# Side-chain swaps in a minibinder against an archaeal protein adenylyltransferase

The target is a protein adenylyltransferase from Archaea, possibly a single domain of it.

Target sequence: MKTKSEVLKILETDFQFLRENFHVDKIGLFGSYARQEQSEKSDLDLLINFETTPDFIQLVELEGYLSDLLDIKVEILTSGGIKDRVRPNIMKDMEFVKVKSK

Starting binder sequence: MEGYTFEEAVELFIKLLEKIRRFGNVEYYRKAFIDLAALVIRLYAERHGSRRRGAEFLAEIIEEYSDQPEILKRILMEVYRQ

Modelled complex:
């Protein structure tokens, strides 16, 4: 079971690959991992913004890639896919992956 | 959407339903919903000869079991195999 810090570091390290191959613009960690309340069965919840909106198949492919990279079941949510009512609660706990400057 | 088996199409459709149910802005996922439902119906029709029956059965099962994805998958696979 990985910690919040370990997850953020792995995503930070892989970020250029994610940007170049999946058009990832920004990654936020939310849910149990962000609150450090995760169990062995917890999904890793990521809010991801894209430079180019993916279709659903592409989103599922990225979930598979990240699940393999992290050895955790990853659940990706896009900003447009969030119900307006739940958005504030998601954003409250959000911790963003640090992006290296070019 | 070419080259999908019926089981693969159902798995994608159920994954979409789960995303909608958990966090989803239904309008955001509308196109994916329409496309995947059409794929499931087309693959049903290729085996059973009736797009209409496929559409009616899918609509009934979603209405009854959309919040029970393992049951929904099991029923879809059973009806397809008949």
């Amino acid at each position: 079971m990985k910690t919040k810090s370990e997850v953020l570091k792995i995503l930070e390290t892989d970020f250029q690959f994610l940007r170049e191959n999946f058009h990832v613009d920004k990654i936020g960690l939310f849910g149990s991992y962000a609150r450090q309340e995760q169990s062995e069965k917890s999904d890793l919840d990521l809010l991801i913004n894209f430079e180019t909106t993916p279709d659903f198949i592409q989103l599922v492919e990225l979930e598979g890639y990240l699940s393999d990279l992290l050895d955790i079941k990853v659940e990706i949510l896009t900003s447009g896919g969030i119900k307006d009512r739940v958005r504030p609660n998601i954003m409250k706990d959000m911790e963003f992956v640090k992006v290296k400057s070019k | 959407m070419e080259g999908y088996t019926f089981e693969e199409a159902v798995e994608l459709f159920i994954k979409l339903l789960e995303k909608i149910r958990r966090f989803g802005n239904v309008e955001y996922y509308r196109k994916a919903f329409i496309d995947l439902a059409a794929l499931v119906i087309r693959l049903y029709a290729e085996r059973h000869g009736s797009r209409r029956r496929g559409a009616e059965f899918l609509a009934e099962i979603i209405e009854e079991y959309s919040d029970q994805p393992e049951i929904l998958k099991r029923i879809l696979m059973e009806v397809y195999r008949q």

All structures and outcomes here come from computational prediction, and real binding may differ.

## Design 1: K15E and F23I

This pair of swaps brings a large predicted loss against the starting design, the first incumbent. In the binder's first helix, K15 lies against target F56 and V60 and forms a salt bridge with E63. Binder F23 contacts target F30, E75, L77 and I90, and its backbone hydrogen-bonds to that of K83. The variant has no reliable pose, but placing an acid beside E63 plausibly turns attraction into repulsion.

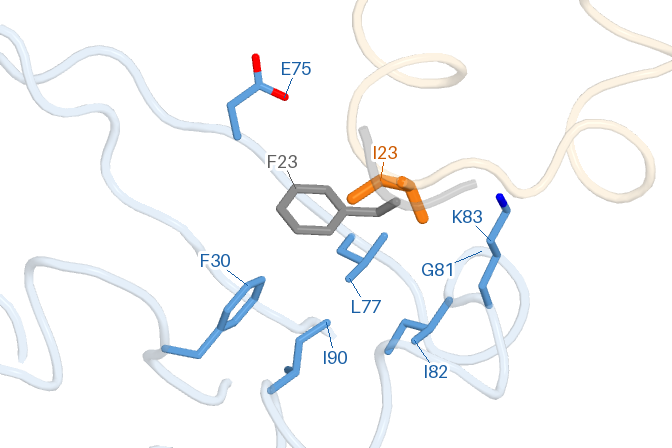
F23I is shown near target F30, L77 and I90, with the old side chain gray, the new one orange and target residues blue. Each close-up shows one of several predicted models, with close polar atoms joined by dashes; the description keeps to bonds found in a majority of the models.

## Design 2: K15P and K19E

The design is far inferior by the score. Binder K19, a helical turn beyond K15, rests on target F56 and L59, pairs with E63 and E75, and hydrogen-bonds to the backbone of I76. No dependable complex emerges. Glutamate would face two like charges and proline tends to disrupt a helix, so either swap could be responsible.

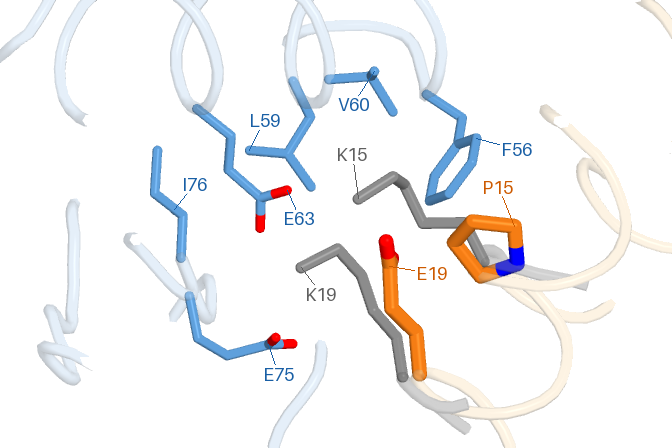
K19E and K15P are laid onto the earlier pose, near target F56, E63 and E75.

## Design 3: L16I and Y28I

Predicted binding falls steeply. Binder L16 touches target F56 from the first helix, while Y28, in the following loop, hydrogen-bonds to target T78 and covers G80 and G81. The new arrangement is uncertain. Isoleucine lacks tyrosine's hydroxyl and the flat ring that suits a glycine surface, and at 16 its branching near the backbone may fit less well.

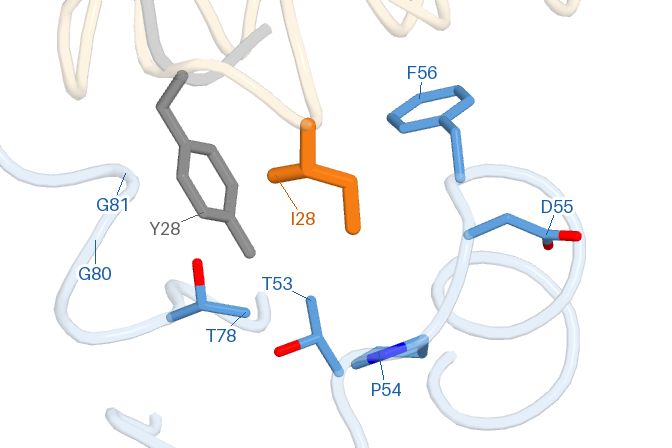
Y28I is overlaid on the earlier pose beside target T78, G80 and G81.

## Design 4: K19F and N25Q

Here the predicted loss is large. In the incumbent, binder loop residue N25 sits against target G81 and hydrogen-bonds to the backbone of G80 and G81. The variant cannot be placed with confidence. Phenylalanine could keep K19's nonpolar contact but not its salt bridges, and glutamine may carry the amide too far out.

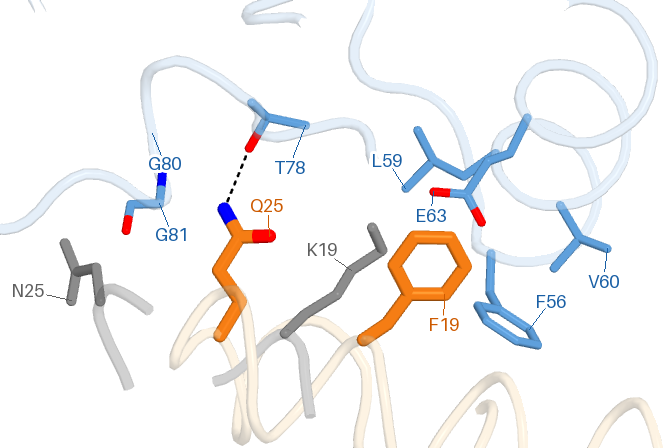
K19F and N25Q appear with target F56, E63, G80 and G81.

## Design 5: L12V and F23M

The score is essentially unchanged, and the incumbent stays. In the binder's first helix, L12 contacts target I57 and V60, whereas V12 contacts F56. Binder M23 gives up target F30 and E75, keeps L77, I90 and the backbone bond to K83, and adds V86. Unless the effects cancel, neither the leucine nor the aromatic ring seems essential.

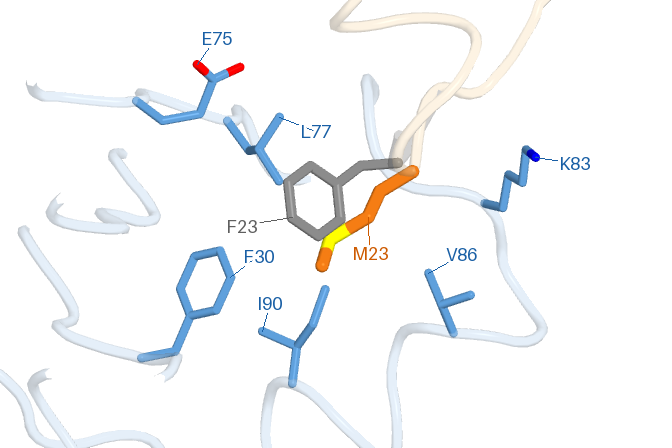
F23M is shown among target F30, L77, V86 and I90.

## Design 6: R22F and F23I

These swaps are inferior by the score. Binder R22, near the end of the first helix, forms a salt bridge with D45 on a target strand. Phenylalanine cannot make that pairing, which may explain the decline, although the pose is unresolved and the isoleucine could contribute.

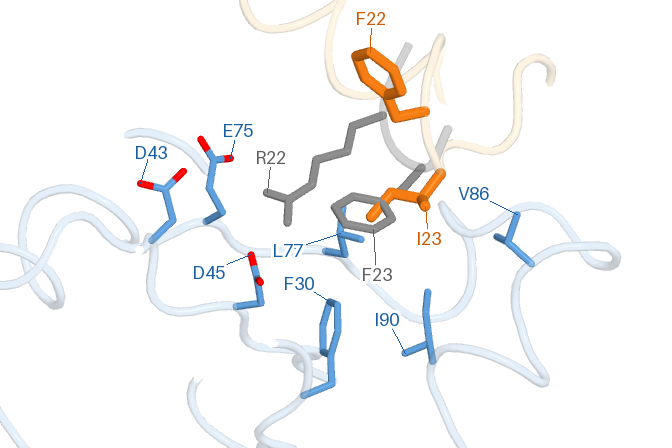
F23I and R22F are drawn near target D45, E75 and L77.

## Design 7: K19Y and Y28N

A large predicted loss follows. The swaps remove binder K19's charge from beside target E63 and E75, and binder Y28's ring from G80 and G81. No trustworthy pose shows what replaces those contacts. Both new side chains can hydrogen-bond, so polarity alone appears insufficient at one or both sites.

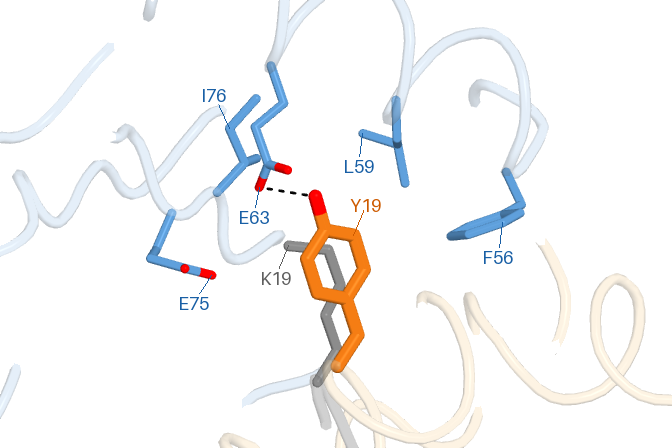
K19Y is shown with target F56, L59, E63 and E75.

## Design 8: R22Y and L36F

By the score, this design is much inferior. Binder L36, in the second helix, joins L16 and A32 around target F56. The model finds no convincing placement for the variant. Tyrosine at 22 forfeits the charge pairing with target D45, while a ring at 36 might crowd F56.

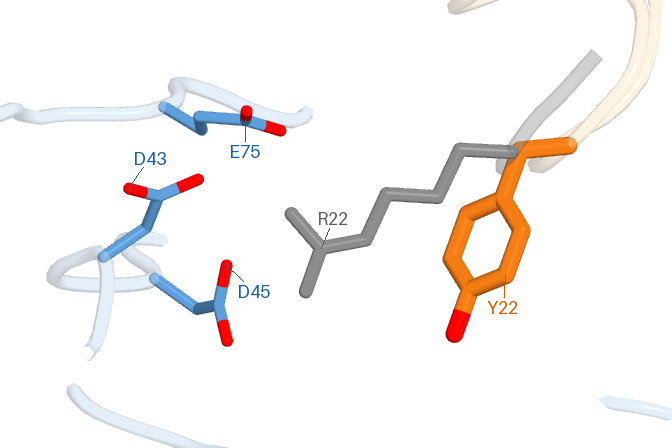
R22Y appears beside target D43, D45 and E75.

## Design 9: F23A and E70R

The result is a large predicted gain, and this design becomes the incumbent. Binder A23 relinquishes target F30, E75, L77 and I90, touches I82 instead, and retains the backbone bond to K83. Nearby, binder N25 trades its hydrogen bond to target G80 for another to the G81 backbone and now rests against K83, while binder Y29 leaves G81.

The small side chain may let the helix end and loop settle more favorably. Position 70, in the binder's fourth helix, has no steady target contact before or after, but its charge reversal could also matter.

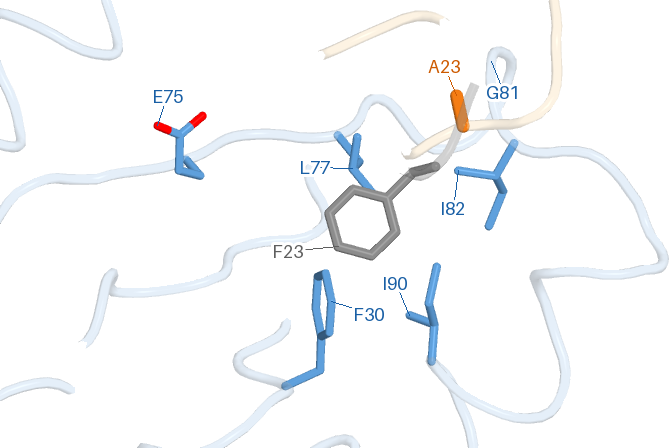
F23A is shown with target F30, L77, G81, I82 and I90.

## Design 10: A23F and Q68N

Against the new incumbent, this is a large predicted loss. Binder F23 recovers its old contacts, binder N25 returns to target G80, and binder Y29 returns to G81. Binder loop position 68 makes no lasting target contact with either residue. Because R70 is still present, the reversal points toward alanine at 23 as the source of the earlier gain, though Q68N prevents a clean test. Touching more target residues does not guarantee a better design.

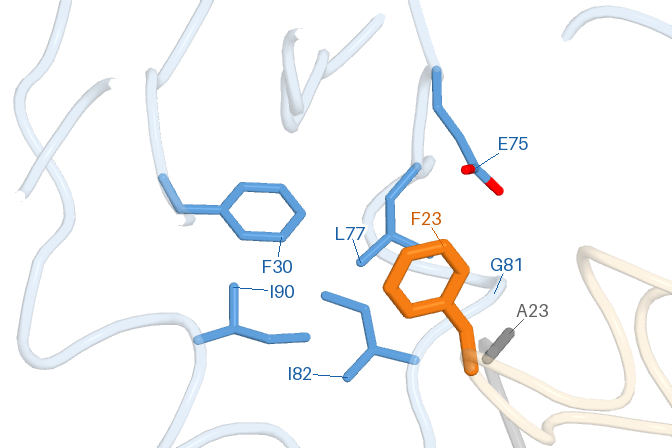
A23F is shown with target F30, L77, G81, I82 and I90.

## Design 11: K15V and K19Y

The design proves far inferior by the score. In the incumbent, both binder lysines lie against target F56 and pair with E63, and K19 also reaches E75. The variant's pose is unreliable. Lysine offers a nonpolar stem with a charged tip, which probably suits this mixed patch better than either neutral replacement.

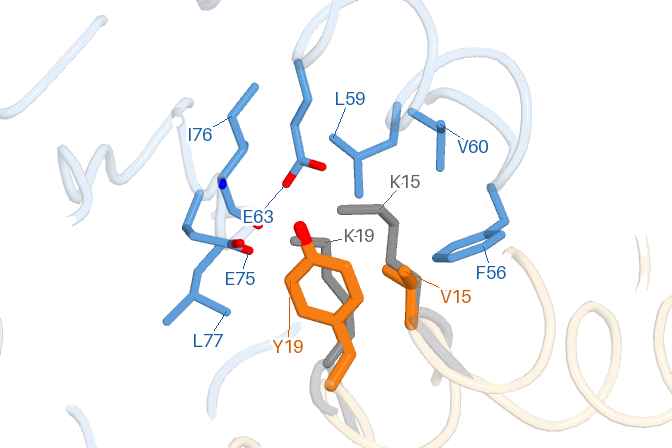
K19Y and K15V are laid onto the earlier pose, near target F56, E63 and E75.

## Design 12: E56R and P69A

These swaps yield a predicted gain and are carried forward with A23 and R70. Binder positions 56 and 69 lie in the third and fourth helices, and neither contacts the target steadily before or after. Direct contacts therefore do not explain the result. Alanine may favor the helix, or the added positive charge may complement the target's acidic residues from a distance.

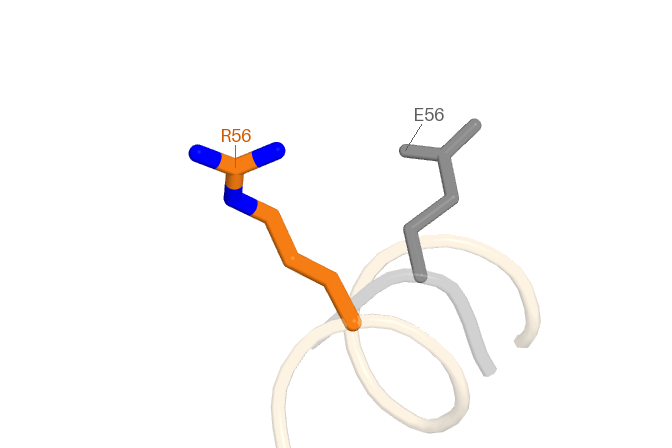
E56R is shown with the old binder laid onto the new pose, and no target residue is close enough to be drawn.

## Design 13: N25H and Y28K

The predicted loss is severe. In the incumbent's loop, N25 hydrogen-bonds to the target G81 backbone and contacts K83, while Y28 engages T78, G80 and G81. With no credible new pose, the cause is uncertain. Histidine may be too bulky for the backbone bond, and flexible lysine is a poor substitute for a flat ring.

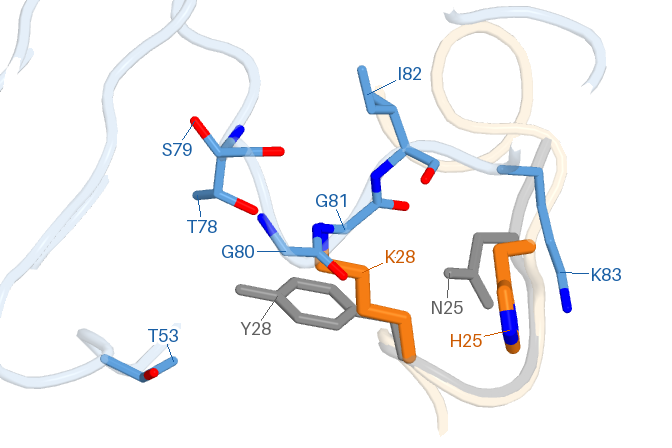
Y28K and N25H are overlaid on the earlier pose beside target T78, G80, G81 and K83.

## Design 14: L16M and N25Q

This pair is markedly inferior by the score. Binder M16 keeps the contact with target F56, which binder Y29 now also touches. Binder Q25 hydrogen-bonds to the backbone of target G81 and I82 and still meets K83, but no longer packs against G81. Binder K15 loses a salt bridge it makes with target E75 in the incumbent. The longer amide may shift the interface, though methionine's share is unknown.

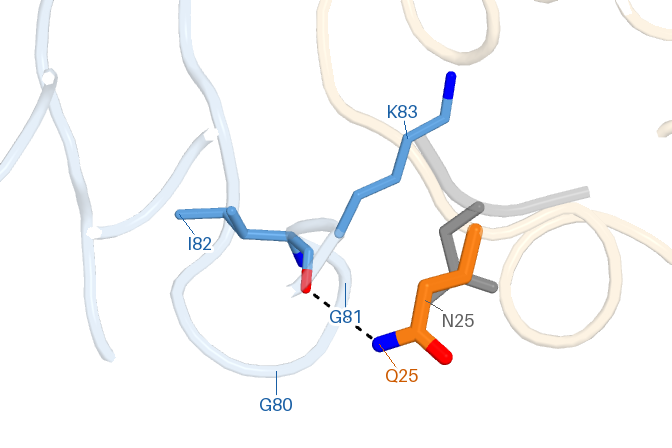
N25Q is drawn with target G80, G81, I82 and K83.

## Design 15: A23N and N25Y

The swaps produce a large predicted loss. Binder N23 contacts target L77 and G81 in place of I82 and loses the backbone bond to K83. Binder Y25 touches G81 without hydrogen-bonding to it. Binder L12 and K15 pick up target I57 and V60, respectively, but K15 parts from E75. The added packing apparently cannot offset the missing polar contacts.

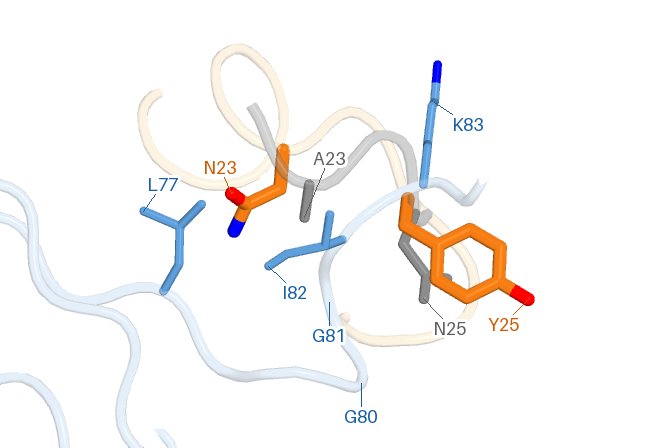
A23N and N25Y appear among target L77, G81, I82 and K83.

## Design 16: R22K and G24A

The incumbent is far superior by the score. Binder K22 keeps arginine's contacts with target D45 and L77 and adds a salt bridge to E75, while binder K15 loses its own to E75. Binder loop residue G24 only grazes target K83 and R85, and alanine brushes V86 as well. These modest changes do not readily explain so large a drop. Glycine may allow a turn at the helix end that alanine strains.

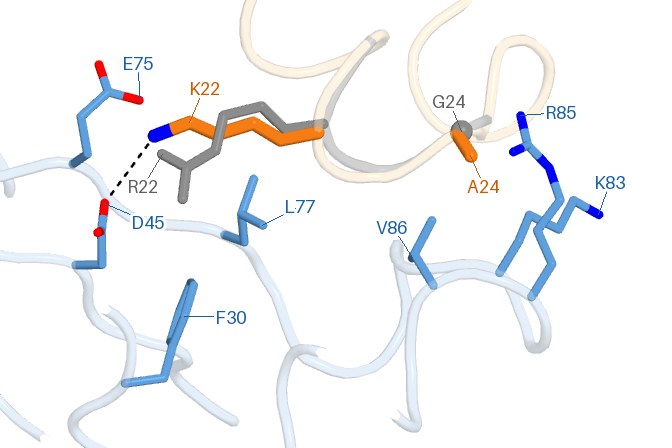
R22K and G24A are shown near target D45, E75, L77, K83 and R85.

## What the predictions favor

Design 12 is the best overall. It carries F23A, E56R, P69A and E70R, is far superior to the start by the score, and has a confidently predicted interface.

Final binder sequence: MEGYTFEEAVELFIKLLEKIRRAGNVEYYRKAFIDLAALVIRLYAERHGSRRRGARFLAEIIEEYSDQARILKRILMEVYRQ

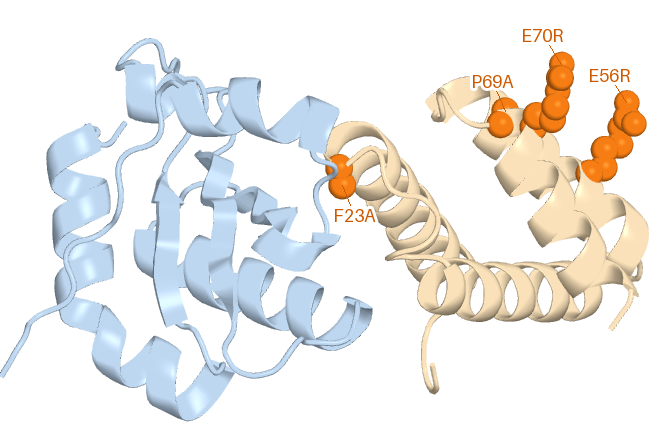
The whole final complex is shown with the target pale blue, the binder pale orange and side chains that differ from the start as orange spheres.

Every swap was tested in a pair, so preferences at single positions are inferences. The predictions favor a nonpolar surround for target F56, supplied by binder L16, A32, L36 and the stems of K15 and K19. Those lysines also meet target E63 and E75, while binder R22 pairs with D45. Position 12 appears to accept leucine or valine.

Along target T78 to K83, the predictions favor close contact with the backbone: a small alanine at binder 23, glycine at 24, a short amide at 25, and tyrosine's ring and hydroxyl at 28. They disfavor designs that remove positive charge at 15, 19 or 22, enlarge residues 23 to 25, or replace Y28. Even conservative swaps at 16, 22 and 25 appear only in inferior designs, so the predictions favor preserving side-chain shape there as well as chemical class.